Mutating a minibinder against a bacterial cell wall-binding protein

The target was a cell wall-binding protein from a Microbacteriaceae bacterium.

Target sequence: MVAVGTGTNTIATSNDGINWIGRGATTFTNNGNGAAWNGSLWVAVGTGGNTIATSNDGINWTGVTNSTSIFGTSGSIGYGVAWNGSRWVAVGTAGATFTSPIVYSSDGVSWSNISNTNVFGTSTGTGYGVAWNGSLWVAVGSGTGNTIATSPDGINWTGRGLYRIWRSVEWFSLGSCRYSWCDIYFSNCIFK

Starting minibinder: SKETISFDPSQMKNPLPYLMKAALKIIIKNGGPNEEAIKIIEKFLKEFKKESKKSDSFTFEFEH

Structure prediction before any mutation:
Amino acid sequence: MVAVGTGTNTIATSNDGINWIGRGATTFTNNGNGAAWNGSLWVAVGTGGNTIATSNDGINWTGVTNSTSIFGTSGSIGYGVAWNGSRWVAVGTAGATFTSPIVYSSDGVSWSNISNTNVFGTSTGTGYGVAWNGSLWVAVGSGTGNTIATSPDGINWTGRGLYRIWRSVEWFSLGSCRYSWCDIYFSNCIFK
Amino acid sequence: SKETISFDPSQMKNPLPYLMKAALKIIIKNGGPNEEAIKIIEKFLKEFKKESKKSDSFTFEFEH
């Protein structure tokens, strides 16, 4: 098992899901945000030095070349990654003209932008999560438009404006609270 | 079956990615983006906003 997070270790491994071995913070110096396994390869996403990395064993990681350019050029973040049996899909920030909030790969190393880079609205948007449901890719994100997108193949994506998730960033930014929306953080053991 | 989503606000630095991933889990467990999944997500987000002001951990439970 591979877990990702923040602190002294941005990647950790476990054989039992209870006892975890920290693997340091050299692969992602700030955050690990997601990981997936295809039966042969781990792909993880995060921020700090790399946005996407691969590993055969969950212990030794190689950053994907130019992964910071995949999700933008400055402050770029990978947020989620999944495998469907044939294709990797990863989601993150899209800060520059030639970037996309959703990217895909067959091998976990060479990544391409999706055909409709504006699925979450104008200009850039951000993808926060992606999963395969057995028939369909589903991605969630934020921007000036849709918050849900779907795809049959991981390449051709349709924004789903009818199924809009509440824009919690705008909601929290209008109210005052002791914690800012960006400063609150989950432990990974809460999502089972 | 039942699914739960729990968090402790004192350990949460940036909740948006985790809230969106929780919403994604609800969508997947309810068979894709549909009206039922959206109603559950809206309930979850309202409860999260209410509970985050209290600085206590909370648990959200849903059927799938």

Nothing was measured in a lab: every structure and outcome here was a computer prediction.

Step 1 made Lys53Leu in the binder's second helix, and predicted affinity stayed about the same. Neither the charged lysine nor the nonpolar leucine kept a steady contact with the target. Although the binder shifted, the leucine apparently found no surface to bury itself against. The starting design was retained.

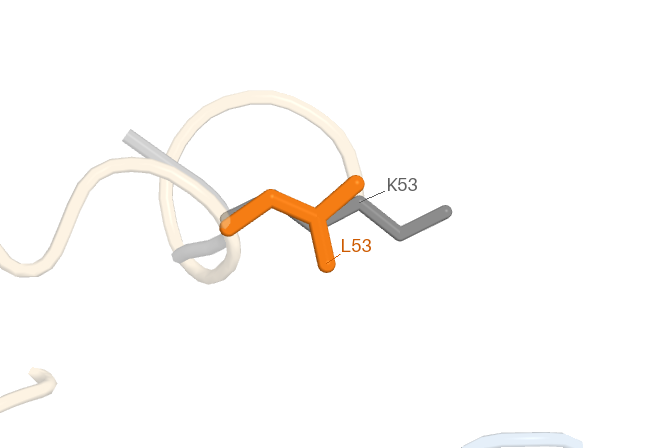
Lys53Leu, with the old side chain in gray and the new one in orange; target residues, blue in close-ups, are too distant to appear here. The close-ups each come from a single predicted structure, whose polar contacts are dashed; the text counts only contacts that most of the models share.

Step 2 combined Glu3Ala and Ile5Val in the first strand with Leu24Ile in the first helix, giving a far poorer predicted binder. Leu24 had rested on a largely nonpolar target patch made of Gly129, Val130, Ala131, Val138 and Val140, while the strand residues had no lasting contacts. The variant could not be placed reliably and was dropped. Isoleucine branches closer to the backbone than leucine and may have fitted the patch badly, but the strand mutations could also have contributed.

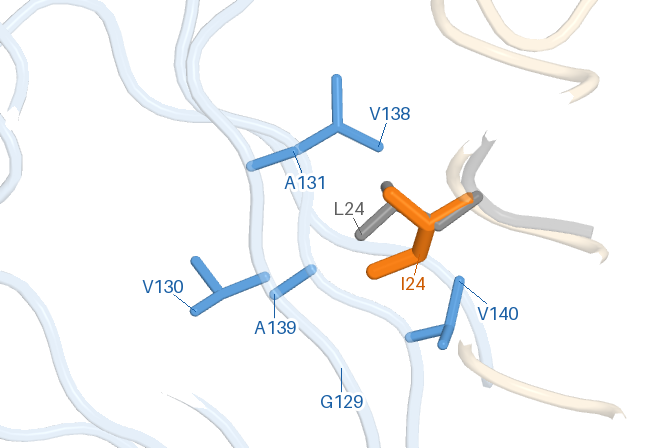
Leu24Ile beside target Gly129, Val130, Ala131, Val138 and Val140.

In step 3, Asn34Trp in the loop between the helices made the modelled interaction weaker. Asn34 had no steady partner, whereas the tryptophan lay against target Val138, Ile148 and Thr150. The binder moved, however, and its Pro33 lost contact with Ile148 and Thr150. The large ring seemed to have displaced a neighbour that suited this surface better, and it was not kept.

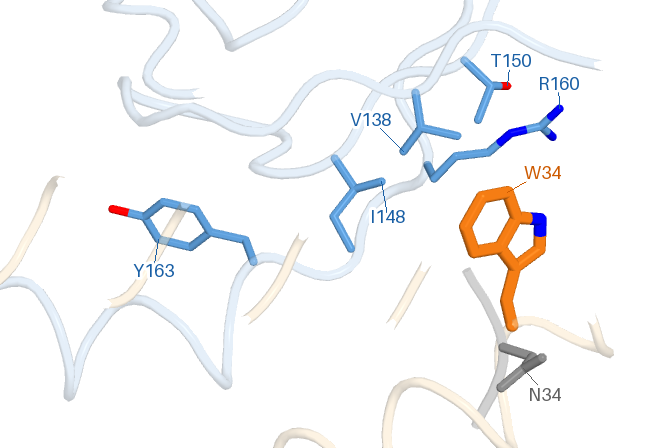
Asn34Trp with target Val138, Ile148, Thr150 and Tyr163.

Step 4 put Asn14Asp in the loop before the first helix and left predicted affinity essentially unchanged. Asn14 had only grazed target Tyr185. In the shifted pose the aspartate had no steady contact, so the added negative charge gained no partner. The mutation was set aside.

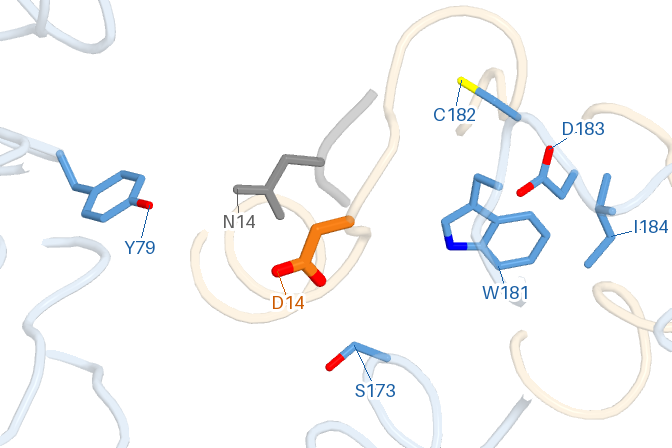
Asn14Asp near target Tyr79, Trp181, Asp183 and Ile184.

Step 5 tried Asn14Glu at the same position, and the modelled interaction was about as strong as before. The binder shifted and the faint contact with target Tyr185 disappeared, with nothing replacing it despite glutamate's longer reach. Both acids thus suggested that this contact mattered little. The starting sequence remained the best design so far.

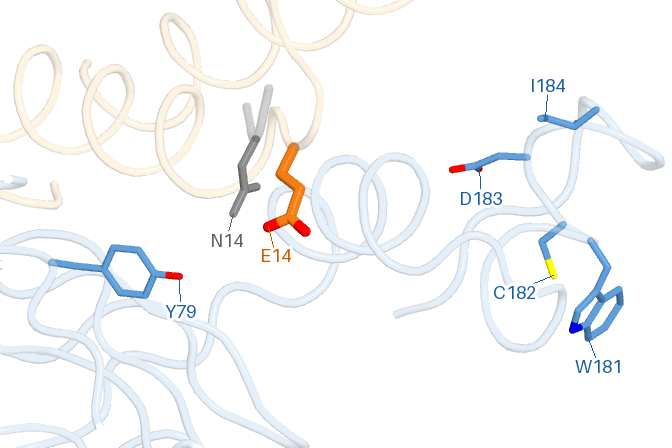
Asn14Glu near target Tyr79, Trp181, Cys182, Asp183 and Ile184.

With Gln11Tyr, Met20Leu and Glu35Trp in step 6, predicted affinity decreased sharply. Met20, in the first helix, had lain against target Tyr128 and Val140, while Gln11 in a loop and Glu35 in the second helix had no regular partners. No dependable complex emerged, and the set was discarded. A shorter, branched leucine may not reach where flexible methionine does, though its effect could not be separated from those of the new aromatic residues.

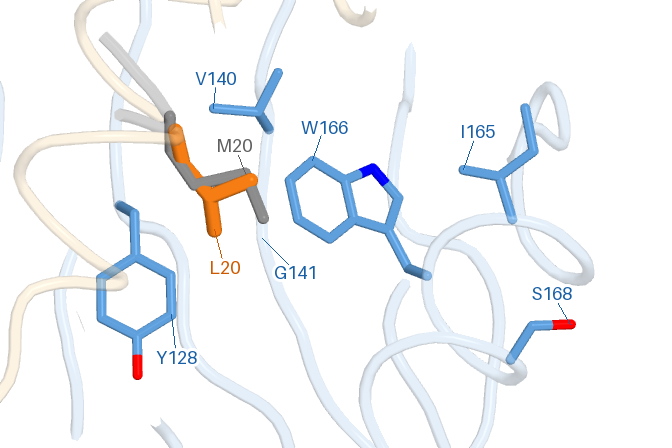
Met20Leu among target Tyr128, Val140, Gly141 and Ile165.

Step 7 brought together Ser6Tyr, Pro15Thr and Leu24Ile, and the modelled interaction became much weaker. Ser6 in the first strand had no steady contact, Pro15 at the start of the first helix had brushed target Ile184, and Leu24 had covered the patch around target Val130. The variant had no reliable pose and was rejected. The recurrence of Leu24Ile cast suspicion on it, but losing a rigid proline could also have altered the start of the helix.

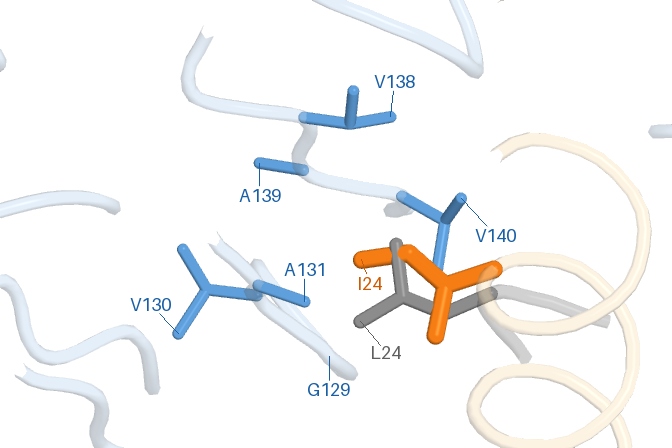
Leu24Ile against target Gly129, Val130, Ala131, Val138 and Val140.

Step 8 made Gln11Tyr, Tyr18Trp and Leu45Lys, and the result was a much poorer predicted binder. Of the original residues, only Leu45 in the second helix had consistently touched the target, at Trp166. The variant's placement was uncertain, and it was not carried forward. Putting a charge at a nonpolar contact was a plausible cause, although the mutations in the loop and first helix were not ruled out.

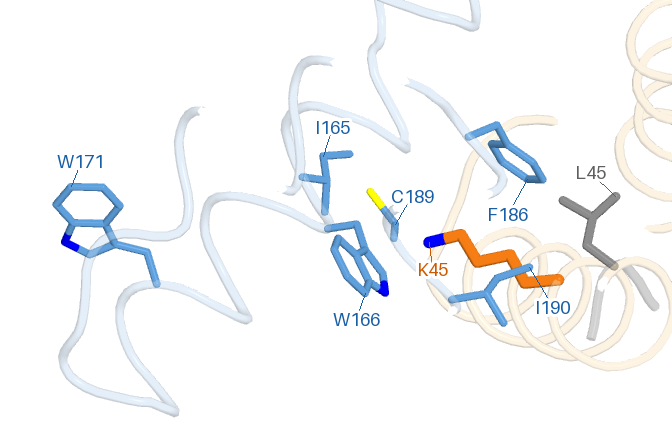
Leu45Lys near target Ile165, Trp166 and Trp171.

Step 9 introduced Lys53Tyr alone, and predicted affinity decreased greatly. Lys53 had no steady contact to lose, yet the variant could not be positioned with confidence, so the contacts did not explain the result. Since leucine had been tolerated here, the larger, rigid ring may have crowded nearby parts of the target. Lysine stayed.

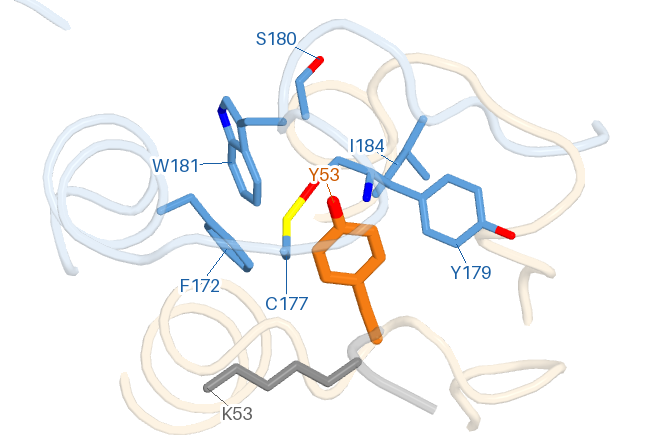
Lys53Tyr laid onto the earlier design's pose, with target Phe172, Cys177, Tyr179 and Trp181.

Step 10 placed Glu3Tyr in the first strand, and predicted affinity increased. Neither glutamate nor tyrosine touched the target consistently, but elsewhere the backbone of binder Gly32 gained a hydrogen bond to target Asn133. The benefit therefore seemed indirect, and the contacts did not show how exchanging an acid for an aromatic ring produced it. This variant became the best design so far and the basis for what followed.

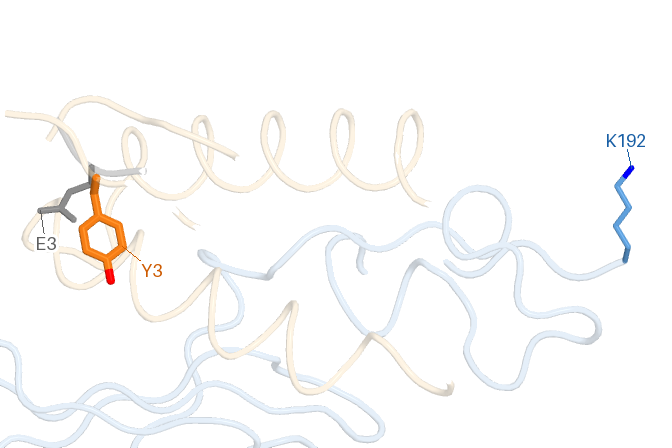
Glu3Tyr with target Lys192.

In step 11, Lys49Ala in the second helix gave a predicted binder about equal to the best design so far. Lys49 had leaned on target Trp171, and after a shift in pose the alanine met Phe172 instead. One aromatic contact apparently substituted for another, suggesting that lysine's length and charge were dispensable. The mutation was not adopted at this step.

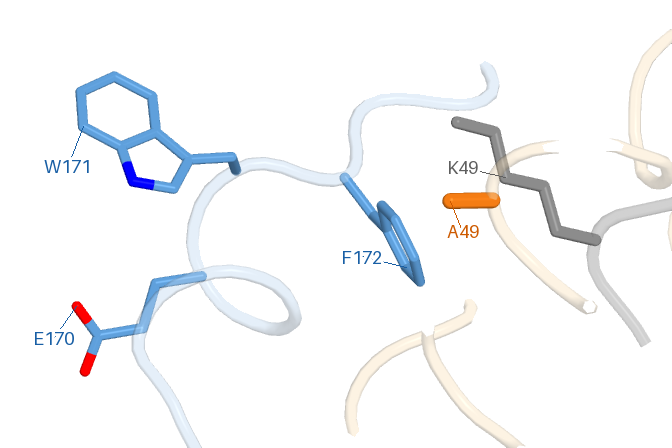
Lys49Ala beside target Glu170, Trp171 and Phe172.

Step 12 changed the first helix with Met20Gln, Lys21Gln and Ile28Trp, and the modelled interaction got far weaker. Met20 had contacted target Tyr128, Val140, Gly141 and Ile165. Lys21 had hydrogen-bonded to the backbone of target Asn33 and Tyr79 while lying along Tyr128, and Ile28 had fitted against target Ala131, Asn133 and Val138. No trustworthy pose remained, and the variant was dropped. Added polarity at position 20, lost charge at 21 and extra bulk at 28 were all possible causes.

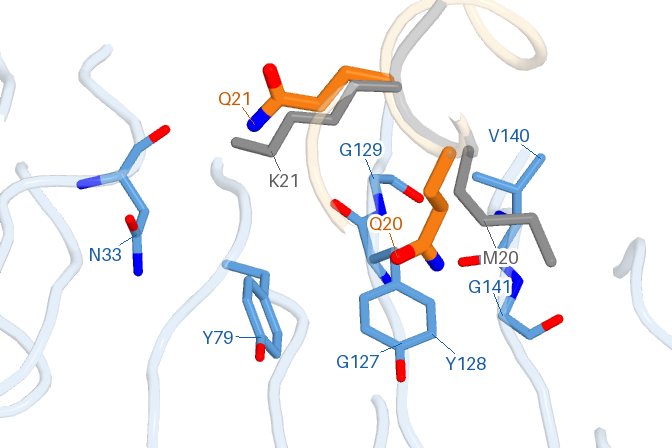
Met20Gln and Lys21Gln laid onto the earlier design's pose, with target Asn33, Tyr79, Tyr128 and Val140.

Step 13 tested Lys21Gly by itself, and predicted affinity decreased steeply. Glycine kept neither the hydrogen bonds to target Asn33 and Tyr79 nor the contact with Tyr128. As the binder moved, its Ala23 met target Trp166 and its Phe48 met Phe172, but its Gly32 lost the bond to Asn133, and its Pro33 and Ile38 left Tyr163. Lysine probably anchored the pose, since its charged tip suits backbone carbonyls and its carbon chain suits an aromatic ring. Glycine may also have loosened the helix. Lys21 was retained.

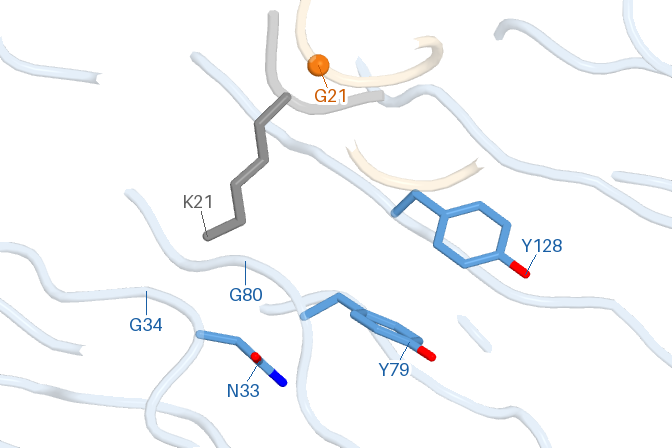
Lys21Gly with target Asn33, Gly34, Tyr79 and Tyr128.

Step 14 combined Pro33Arg, Glu42Met and Lys53Asn, producing a far poorer predicted binder. Pro33, between the helices, had nestled against target Val138, Ile148, Thr150 and Tyr163, whereas the two second-helix residues had no stable contacts. The variant lacked a credible pose and was discarded. A long, charged arginine seemed ill suited to that mostly nonpolar surface, in keeping with the cost of displacing Pro33 in step 3, but it was not tested alone.

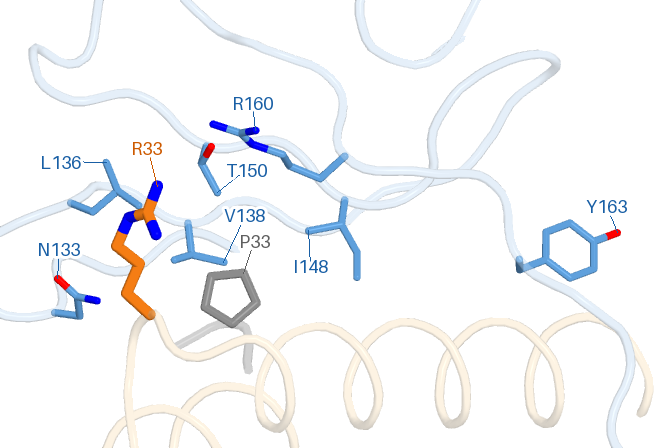
Pro33Arg among target Val138, Ile148, Thr150, Arg160 and Tyr163.

After Pro17Tyr, Leu24Val and Leu45Ile in step 15, the modelled interaction was much weaker. Pro17 in the first helix had sat against target Tyr79 and Tyr128, Leu24 on the patch around target Val130, and Leu45 against target Trp166 and Trp171. The new complex was too uncertain to read, and none of the mutations was kept. Tyrosine may have been too large for proline's place, and valine and isoleucine may have packed differently from leucine, but no single cause was isolated.

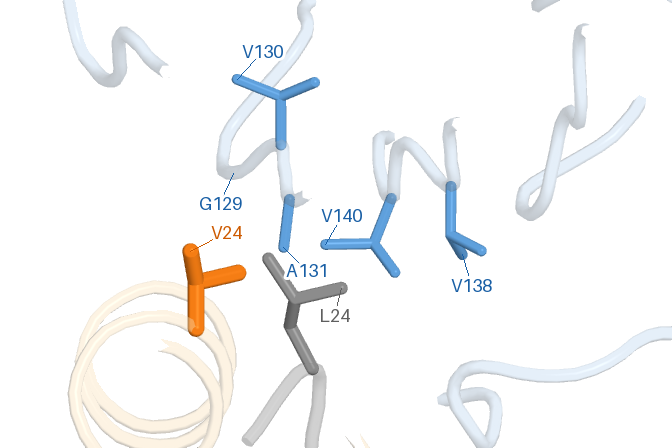
Leu24Val facing target Gly129, Val130, Ala131, Val138 and Val140.

Step 16 made Leu19Met in the first helix, and predicted affinity decreased. Leu19 had pressed against target Trp171, while methionine only skimmed Trp166. In the altered pose, binder Ile41 gained contact with Trp166, but binder Lys49 left Trp171 and Gly32 lost its bond to target Asn133. Compact leucine probably supported the tryptophan ring better than the more flexible methionine, and it stayed in the design.

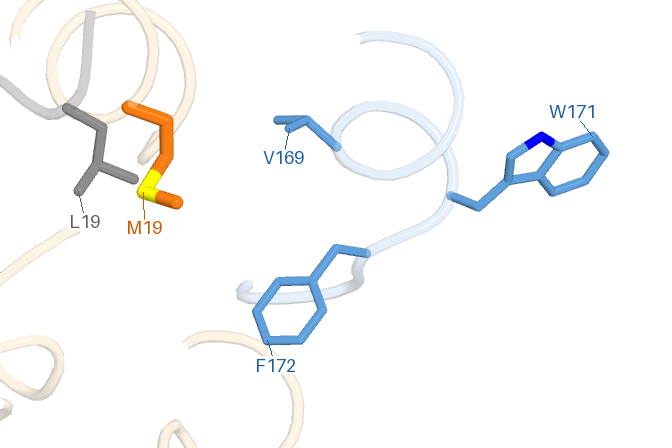
Leu19Met near target Val169, Trp171 and Phe172.

Step 17 joined Lys13Met, Lys21Tyr and Leu24Ile, and the variant was a much poorer predicted binder. The loop residue Lys13 had no steady partner, but Lys21 had bonded to the target backbone and Leu24 had occupied the nonpolar patch. No reliable placement was found, and the set was rejected. Losing Lys21 could have been enough, judging from step 13, so this added little evidence against Leu24Ile itself.

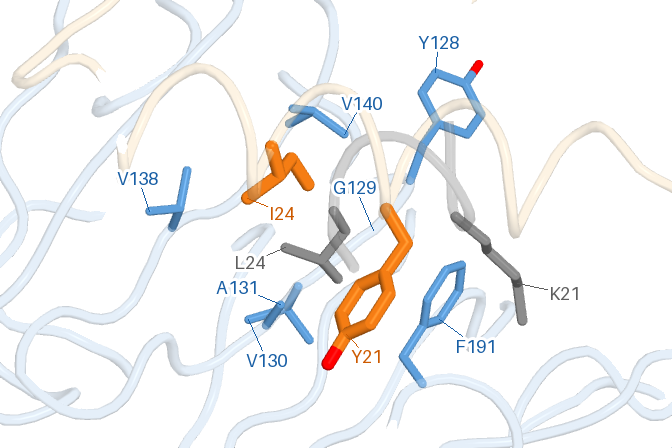
Leu24Ile and Lys21Tyr with target Tyr128, Gly129, Val130, Val138 and Val140.

Step 18 combined Pro9Leu, Leu45Tyr and Lys49Ala, and the modelled interaction got stronger. Pro9, in the loop after the first strand, had no steady contact, whereas Leu9 lay against target Arg178 and hydrogen-bonded to it through its own backbone. Leu45 had touched target Trp166 and Trp171. Tyr45 kept Trp166, gave up Trp171, and both touched Ile165 and hydrogen-bonded to its backbone. Ala49 preserved lysine's contact with target Trp171. The pose shifted, and target Tyr179 gained a hydrogen bond with the backbone of binder Met12 and contacts with binder Pro15 and Phe48.

Removing proline may have freed the loop to approach the target, while tyrosine offered a ring for packing, which lysine had lacked in step 8, and a hydroxyl for bonding. Lys49Ala alone had been neutral, which pointed toward the other mutations or the combination, without singling out either. All three were kept.

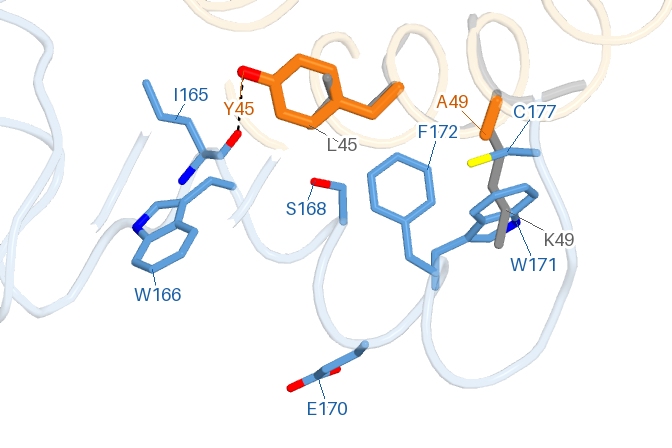
Leu45Tyr and Lys49Ala with target Ile165, Trp166, Trp171 and Phe172.

The best design overall carried Glu3Tyr, Pro9Leu, Leu45Tyr and Lys49Ala. It was a far better predicted binder than the start, with a confidently modelled interface.

Final sequence: SKYTISFDLSQMKNPLPYLMKAALKIIIKNGGPNEEAIKIIEKFYKEFAKESKKSDSFTFEFEH

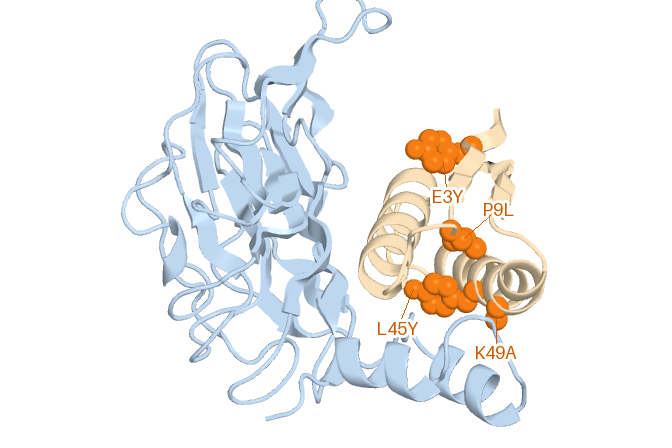
The whole final complex, with the target in pale blue, the binder in pale orange and the side chains that differ from the start as orange spheres.

The predictions favored keeping the contact face of the binder's first helix: compact Pro17 against target Tyr79 and Tyr128, flexible nonpolar Met20 by Val140, Lys21 reaching the backbone of Asn33 and Tyr79, and aliphatic Leu24 and Ile28 over the target patch around Ala131 and Val138. Single mutations supported lysine at binder position 21 and leucine at 19, while the case for the others rested on contacts and combined mutations. In the following loop, binder Gly32 bonded to target Asn133, and the small ring of Pro33 suited the surface around target Ile148 and Tyr163.

Beyond that core, the favored design paired tyrosine at binder position 45 with target Ile165 and Trp166, and leucine at 9 with target Arg178. That arginine also met binder Ser52, Lys53 and Ser55 and formed a salt bridge with binder Asp56. Alanine sufficed at 49, and tyrosine at 3 seemed to help indirectly. The predictions argued against stripping away the Lys21 side chain, and against methionine at 19, tryptophan at 34 or tyrosine at 53. More tentatively, they disfavored isoleucine or valine at 24, replacing Met20, and a positive charge at 33 or 45. This target appeared to reward closely fitted nonpolar side chains supported by hydrogen bonds involving the backbone.